Varying an antibody Fv against a winged-helix protein

The target was a ribonuclease R winged-helix domain-containing protein from Halobacteria, or possibly one domain of it: MRKRANWMNEKDDIILELLQETGLALPVTPIHENLRLQGYDFTRRTVRRRLKRLESHGLVNSLLGEKGYYQISDIGEAYLIGDLDVSKLDSSEDSS

The starting antibody Fv had these variable domains: VH: QITLKESGPTLVKPTQTLTLTCTFSGFSLTTKGYLLSWIRQPPGKALEWLASISYKDGKLYNPSLKSRLTVTKDTSKNQVVLTMTNMDPVDTATYYCARIKSPFSIYWGQGTLVTVSS VL: DIQMTQSPSSLSTSVGDRVTITCRASQDISIYLAWYQQKPGKAPKLLIYDATSLQSGVASRFSGSGSGTDFTFTISSLQPEDVATYFCQQYVTLPFTFGQGTKLEIK

Structure prediction before any mutation:
């Protein structure tokens, strides 16, 4: 059973699930529009903001220097199936 | 090198079920970043996406055809199978298996023509 | 589903001529449109993605423009090897959909 980090909300789950289901790298607008078709009403700006936050914590990757194409990461996959130690996501500590 | 090959019947009678198999090599459907898709092209008409299956067994169907389509995979054999029920002459088309990494980065099989007639 | 409508359905013109093909989406797809070239018996080849971006290894005589619902594909100077069918694809919403194609021939 997955457990959200302190900074996460249900929109993050929804975005990660779409990326996992498709298996694709997608830009913000396609992500937003497909979520709208599934009945979710949060905005394109919200999708962009959540993707940036997910990327900064390693749950999605920006691929190949392309124009904002996002793909779920191995960490994001582990999160969705409940195999992730979420204490690593709550920490802002740099592992230097 | 990446290859995809479609196999199955080339002639089907109306109302029958079509089963097509895509056998692929040069990549694995056990890693993320690839979506295996079935796309068809009726003679002289537009390409039409039918169904897709991802590495996590996520399945996507064209909504207008969803009740007639089933897609499955066998990753140990590098195969994806499409089943389409209640075939009709309008379903006559070339059927392609395709590997998709991004929405426009598509690696196509050679296609197989399926004719539906009595 | 987002419909993609191409114009013209076929075109016959001379080597060296400028070729223009249009694609219209039934709703706003921003820039998320690709153009393909398909020769008989061959898999489609990507020419342009994100409406205007030229794919690596593709000749510079090919270009694309537009956003929203109206898109244009241009060959600045037609070459003999450009005889093919050309079609667009949207990738905003699933299922991703394609234009019906424009068959290009040389007079």
């Amino acid at each position: 059973m997955r457990k959200r980090a302190n900074w996460m909300n249900e929109k993050d789950d929804i975005i990660l699930e779409l990326l996992q289901e498709t298996g694709l790298a997608l830009p913000v607008t396609p992500i937003h529009e497909n979520l709208r078709l599934q009945g979710y009403d949060f905005t394109r700006r919200t999708v962009r903001r959540r993707l940036k936050r997910l990327e900064s914590h390693g749950l999605v990757n920006s691929l190949l220097g392309e124009k904002g194409y996002y793909q779920i990461s191995d960490i994001g996959e582990a999160y969705l199936i409940g195999d992730l130690d979420v204490s690593k996501l709550d920490s802002s500590e740099d592992s230097s | 090198q990446i290859t995809l090959k479609e196999s199955g019947p080339t002639l089907v009678k109306p109302t029958q079920t079509l089963t097509l198999t895509c056998t692929f090599s040069g990549f694995s459907l056990t890693t993320k970043g690839y979506l295996l898709s079935w796309i068809r092209q009726p003679p002289g008409k537009a390409l039409e996406w039918l169904a897709s299956i991802s590495y996590k067994d996520g399945k996507l169907y064209n909504p207008s055809l969803k009740s007639r389509l089933t897609v499955t995979k066998d990753t140990s054999k590098n195969q994806v199978v499409l089943t389409m029920t209640n075939m009709d002459p309008v379903d006559t088309a070339t059927y392609y298996c395709a590997r998709i990494k991004s929405p426009f980065s598509i690696y196509w099989g050679q296609g197989t023509l399926v004719t539906v007639s009595s | 589903d987002i419909q993609m409508t191409q114009s013209p359905s076929s075109l016959s013109t001379s080597v060296g001529d400028r070729v223009t093909i249009t694609c219209r989406a039934s709703q706003d797809i921003s820039i998320y449109l690709a153009w393909y070239q398909q020769k008989p018996g061959k898999a489609p080849k990507l020419l342009i993605y994100d409406a205007t971006s030229l794919q690596s290894g593709v000749a510079s005589r090919f270009s694309g423009s537009g956003s929203g619902t109206d898109f244009t594909f241009t060959i600045s100077s037609l070459q003999p090897e450009d005889v093919a069918t050309y079609f667009c694809q949207q990738y905003v919403t699933l299922p991703f959909t394609f234009g019906q194609g424009t068959k290009l021939e040389i007079k």

The site centered on a target loop running from Gly23 to Pro27, which presented the nonpolar side chains of Leu24 and Leu26. Around it lay the helical residues Gln20 to Thr22, Glu33, Asn34, Leu37 and Glu77, with Tyr69 in another loop. Antibody residues carry the prefix H: or L: for the heavy or light chain, and target residues have none. Numbering is sequential along each chain. All structures and changes in binding were computed predictions, unconfirmed by measurement.

The first design was H:K32L + L:Y49W. In CDR-H1, H:Lys32 had rested against Ile72 and Ser73 and formed a salt bridge with Asp74, while the framework residue H:Tyr-facing partner chain position L:Tyr49 had made no lasting contact. Predicted binding was stronger than at the start, and this became the running best. The leucine found no steady partner, but L:Trp49 lay against Leu64 and Lys67. The larger ring may have buried more surface, although neither replacement was tested alone.

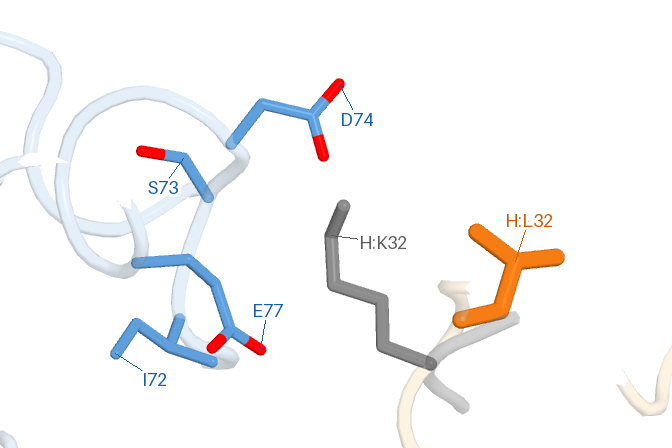
H:K32L is shown beside Ile72, Ser73, Asp74 and Glu77, with the old side chain gray, the new one orange and target residues blue. Throughout, dashed lines are the polar contacts of just the one model drawn; the discussion ignores those that don't recur across predictions.

The next design carried H:Y34F + H:S102F. H:Tyr34 had shared a backbone hydrogen bond with Gly23, and H:Ser102 in CDR-H3 had grazed Ala25. The pair was predicted to destabilize the complex greatly and was dropped. Both phenylalanines made only glancing contacts. Although H:Gly33 took up a backbone bond to Gly23, CDR-H3 lost the packing of H:Ile100 on Leu24 and H:Phe104 on Tyr69, along with the backbone bond from H:Lys101 to Ala25. The loop had probably shifted without gaining enough in return.

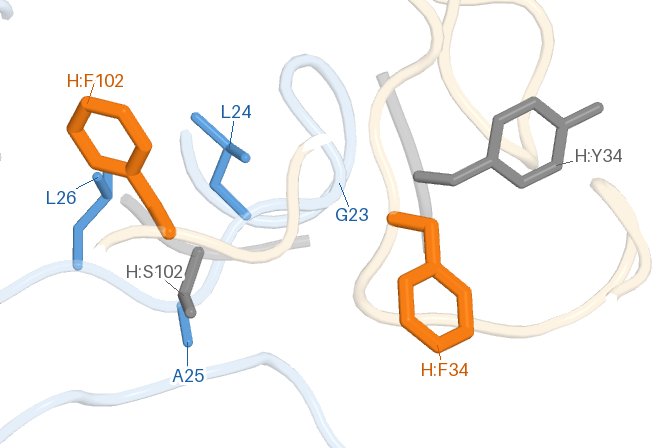
H:Y34F + H:S102F is shown with Gly23, Leu24, Ala25 and Leu26.

H:I100T + L:Y32R + L:Y91L altered three loops. H:Ile100 had touched Leu24, L:Tyr32 had covered Pro27, Thr29 and Pro30, and L:Tyr91 had brushed Pro30 and Tyr69. Predicted binding was far weaker, and the running best stood. The variant could not be placed reliably on the target, so its contacts were unknown. Aromatic rings stack well on prolines, which made the arginine a plausible cause, but either of the other replacements could have contributed.

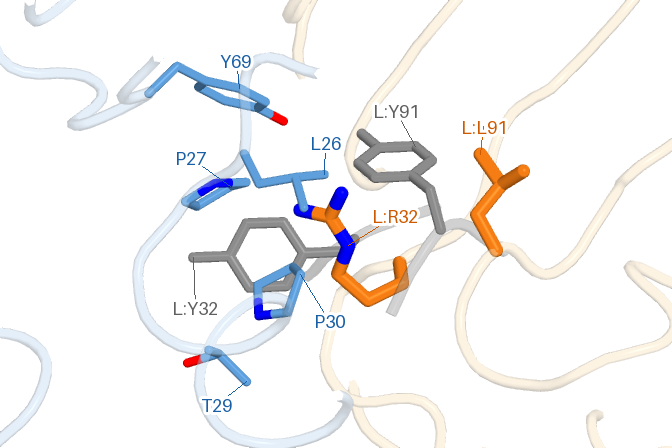
L:Y32R + L:Y91L is overlaid on the earlier pose, near Leu26, Pro27, Thr29, Pro30 and Tyr69.

H:S102Y alone then enlarged the serine that had just reached Ala25. This was predicted to destabilize the complex and was not kept. The tyrosine packed against Ala25, Leu64 and Tyr69, and some contacts appeared elsewhere. In CDR-H2, however, H:Ser54 lost its hydrogen bond to the Glu21 backbone, and H:Tyr55 drew away from Gln20 and Gly23. Accommodating the ring in this setting seemed to cost more than it supplied.

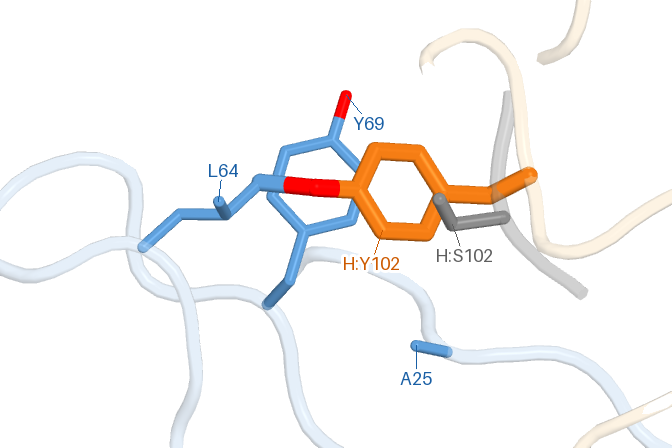
H:S102Y is shown with Ala25, Leu64 and Tyr69.

The following design was H:L60F + H:S102Y + L:W49Y. In the running best, H:Leu60 had lacked a steady contact, H:Ser102 had skimmed Ala25, and L:Trp49 had leaned on Leu64 and Lys67. Predicted binding was stronger, and all three replacements were carried forward. H:Phe60 reached Glu21 and Thr22, H:Tyr102 settled on Leu24, Leu26 and Tyr69, and the restored L:Tyr49 sat clear of the target. H:Leu32 now met Gly23 and Gln71, and H:Gly33 bonded to the Gly23 backbone, while H:Ile100, H:Lys101 and H:Phe104 gave up contacts. The contrast with H:S102Y alone suggested that the ring's value depended on its surroundings, perhaps on whether it could cover the two target leucines while CDR-H2 stayed seated.

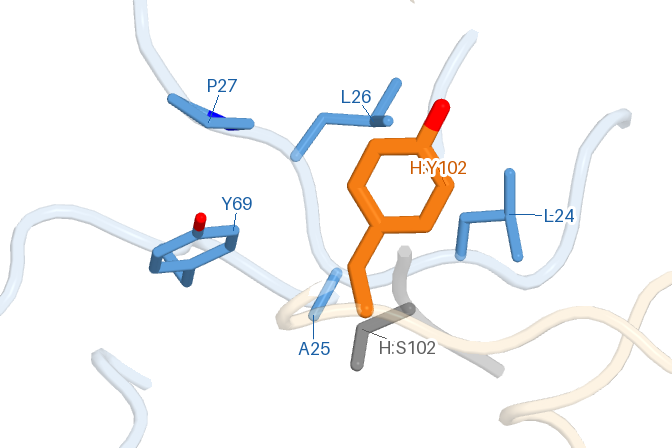
H:S102Y is shown with Leu24, Ala25, Leu26, Pro27 and Tyr69.

H:Y55A was made on this new running best, where H:Tyr55 had lain against Gln20, Gly23 and Glu77 and hydrogen-bonded to the glutamate. Weaker predicted binding followed, so the tyrosine stayed. Alanine held none of these contacts and nothing else changed, suggesting that the ring and its hydroxyl contributed in this background.

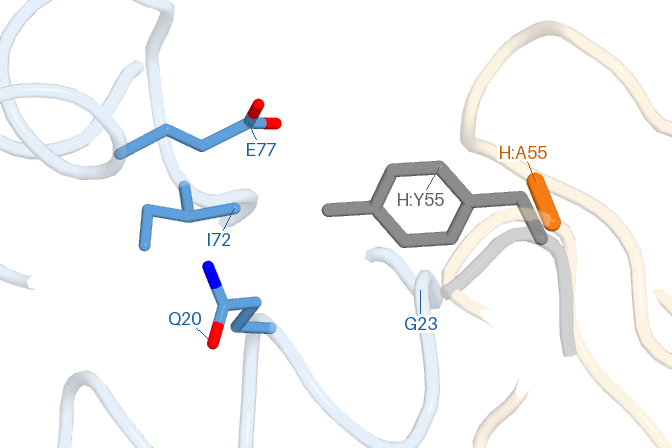
H:Y55A is shown with Gln20, Gly23, Ile72 and Glu77.

H:Y55D + H:Y102D + L:L94E introduced three acidic side chains. H:Tyr55 had contacted Gln20, Gly23 and Glu77, H:Tyr102 had covered Leu24, Leu26 and Tyr69, and the L:Leu94 backbone had bonded to Asn34. The design was predicted to destabilize the complex severely and was set aside. No trustworthy binding arrangement emerged. Repulsion from Glu77 and the cost of burying charge against leucines were likely explanations, though the three effects could not be separated.

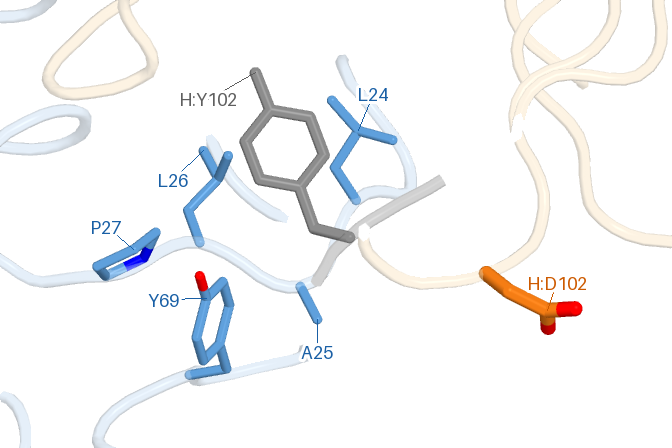
H:Y102D is overlaid on the earlier pose, near Leu24, Ala25, Leu26, Pro27 and Tyr69.

L:P95S replaced a CDR-L3 proline that had made no consistent contact with the target. It was predicted to stabilize the complex and became the running best. The serine itself only grazed Leu37, but its neighbor L:Leu94 now packed against Thr22 and Leu24. Because proline restricts the backbone, removing it may have let the loop present that leucine more favorably.

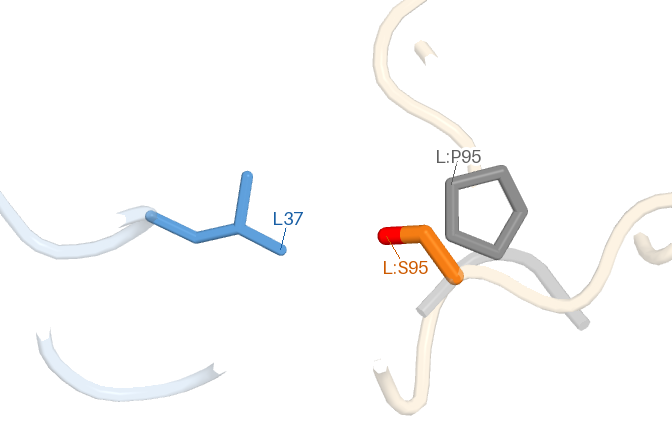
L:P95S is shown beside Leu37.

Next came H:K56E + H:P103M + L:V92K. H:Lys56 had touched Gln20 and formed a salt bridge with Glu77, H:Pro103 had rested on Tyr69, and L:Val92 had met Glu33 while its backbone bonded to Asn34. Predicted binding was weaker, and none of the three was retained. H:Met103 reached Leu26 and Pro30, and L:Lys92 paired with Glu33, but H:Glu56 placed a negative charge near Glu77. H:Tyr102 also moved off Leu24 and Leu26, and L:Leu94 left Thr22. Repulsion, displaced packing or both probably outweighed the new salt bridge.

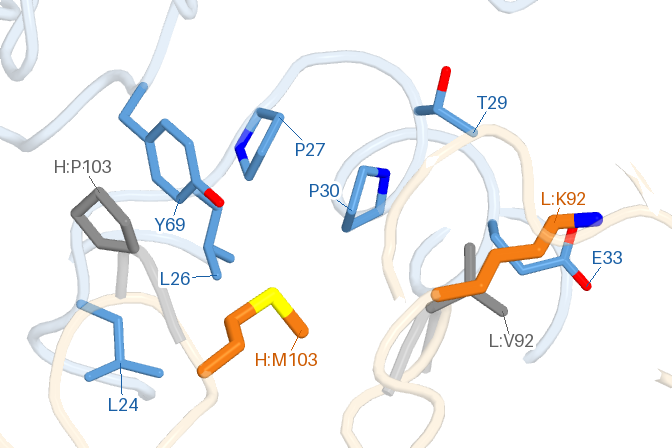
H:P103M + L:V92K is shown with target residues including Leu26, Thr29, Pro30, Glu33 and Tyr69.

H:K56N + L:D50I changed the same lysine beside Gln20 and Glu77, together with a CDR-L2 aspartate that had hydrogen-bonded to Tyr69. Predicted binding was about the same, leaving the running best in place. H:Asn56 hydrogen-bonded to Gln20, and L:Ile50 scarcely reached Tyr69. Neither of the former polar interactions appeared essential, though the new bond may have offset their loss.

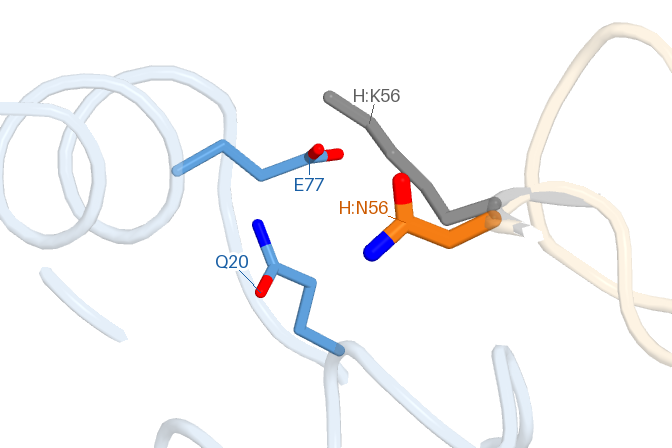
H:K56N is shown with Gln20 and Glu77.

L:S95V replaced the serine at the edge of Leu37. The predicted stability of the complex hardly changed, and serine was kept. Valine touched Leu37 just as lightly, while L:Leu94 lost its contact with Leu24. This fitted the idea that the absence of proline mattered more than the serine hydroxyl or that particular leucine contact.

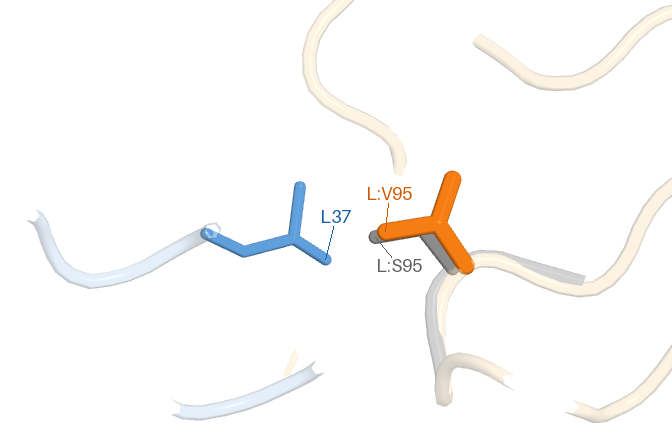
L:S95V is shown beside Leu37.

H:G58S added a side chain to a CDR-H2 glycine that had brushed Glu21. Predicted binding stayed level, and the replacement was not adopted. The serine packed against Glu21 and bonded to its backbone, and H:Tyr55 gained a bond to the Gln20 backbone, but L:Asp50 lost its bond to Tyr69. New hydrogen bonds often merely replace bonds to water, which may explain the lack of benefit.

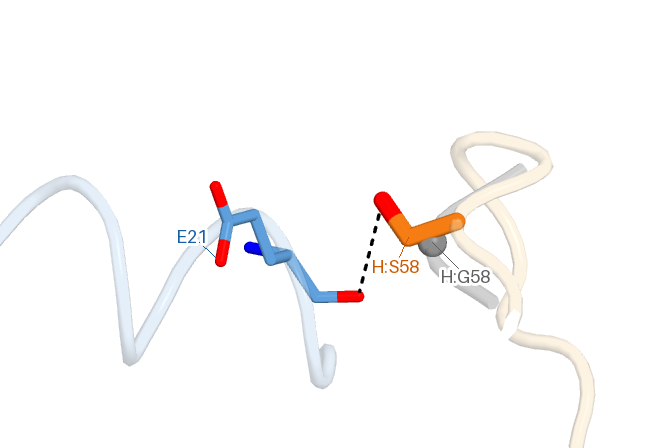
H:G58S is shown beside Glu21.

H:L32K + H:F60L + L:S95L restored two starting residues and varied CDR-L3 again. H:Leu32 had contacted Gly23 and Gln71, H:Phe60 had covered Glu21 and Thr22, and L:Ser95 had grazed Leu37. Little change in binding was predicted, so the running best remained. H:Lys32 kept the leucine's contacts, bonded to the Ile72 backbone and formed salt bridges with Asp74 and Glu77, while L:Leu95 packed against Leu37. However, H:Leu60 fell short of the target and H:Lys56 lost its salt bridge. Gains and losses may have canceled.

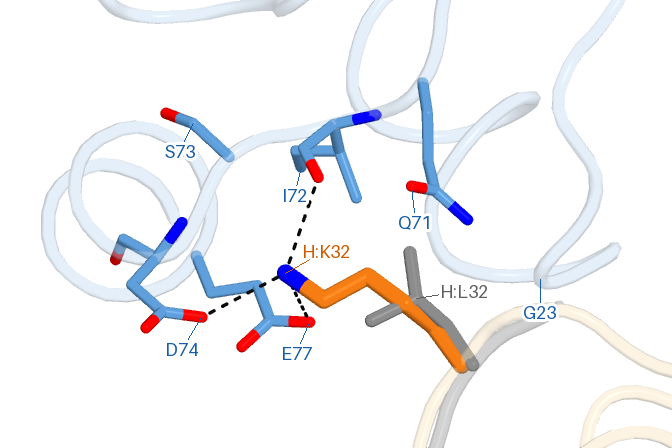
H:L32K is shown with Gly23, Gln71, Ile72, Ser73, Asp74 and Glu77.

H:L32I exchanged the leucine on Gly23 and Gln71 for its isomer. Predicted binding was essentially unchanged, and leucine stayed. Isoleucine made the same contacts, implying that this position was insensitive to where the side chain branched.

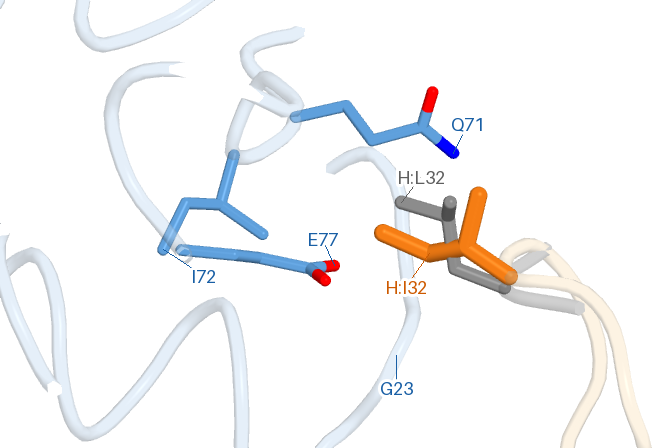
H:L32I is shown with Gly23, Gln71, Ile72 and Glu77.

H:Y55A was then repeated with L:Ser95 present. As before, the tyrosine had contacted Gln20, Gly23 and Glu77. This time predicted binding was about the same, and the running best was retained. Alanine again lost those contacts, and the bond from L:Asp50 to Tyr69 also disappeared. The contacts did not explain why the two backgrounds responded differently.

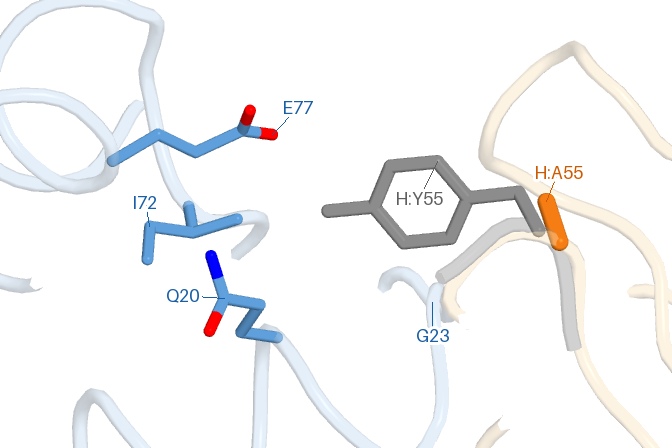
H:Y55A is shown with Gln20, Gly23, Ile72 and Glu77.

The best design overall carried H:K32L + H:L60F + H:S102Y + L:P95S. Its interface was modeled with confidence, and its predicted binding was far stronger than that of the start. Its sequence was: VH: QITLKESGPTLVKPTQTLTLTCTFSGFSLTTLGYLLSWIRQPPGKALEWLASISYKDGKFYNPSLKSRLTVTKDTSKNQVVLTMTNMDPVDTATYYCARIKYPFSIYWGQGTLVTVSS VL: DIQMTQSPSSLSTSVGDRVTITCRASQDISIYLAWYQQKPGKAPKLLIYDATSLQSGVASRFSGSGSGTDFTFTISSLQPEDVATYFCQQYVTLSFTFGQGTKLEIK

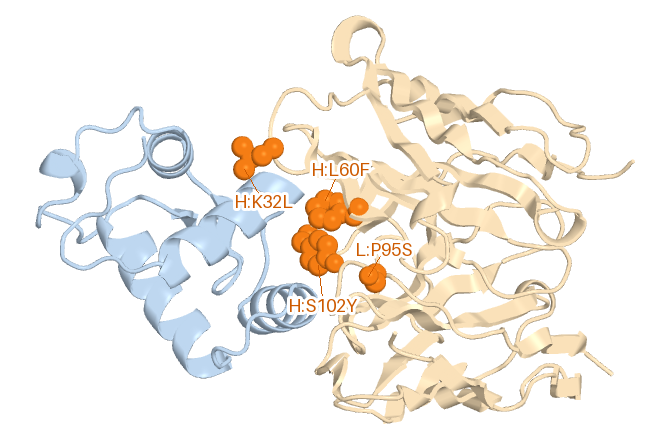
The whole final complex is shown with the target pale blue, the antibody pale orange and the side chains that differ from the start as orange spheres.

The predictions favored a binder that covered the target's central loop with aromatic and aliphatic side chains: H:Tyr102 over Leu24, Leu26 and Tyr69, H:Leu35 and L:Leu94 against Leu24, and L:Tyr32 across Pro27 and Pro30. The tyrosine at H:102 was favored only in combination with H:Phe60, which lay on Glu21 and Thr22, and the return to L:Tyr49. Backbone hydrogen bonds to Gly23 and Asn34 flanked this packing. The one gain isolated to a single replacement came from removing the proline at L:95, where serine and valine served about equally.

The rim allowed more variety. H:32 accepted leucine or isoleucine, and lysine in one combination; H:56 accepted lysine or, in another combination, asparagine; and H:Tyr55 mattered in only one of two backgrounds. Although the evidence came from combined replacements, the predictions argued against acidic side chains near Glu77, charged ones over the target's leucines and prolines, and added bulk that displaced existing packing without making up for it.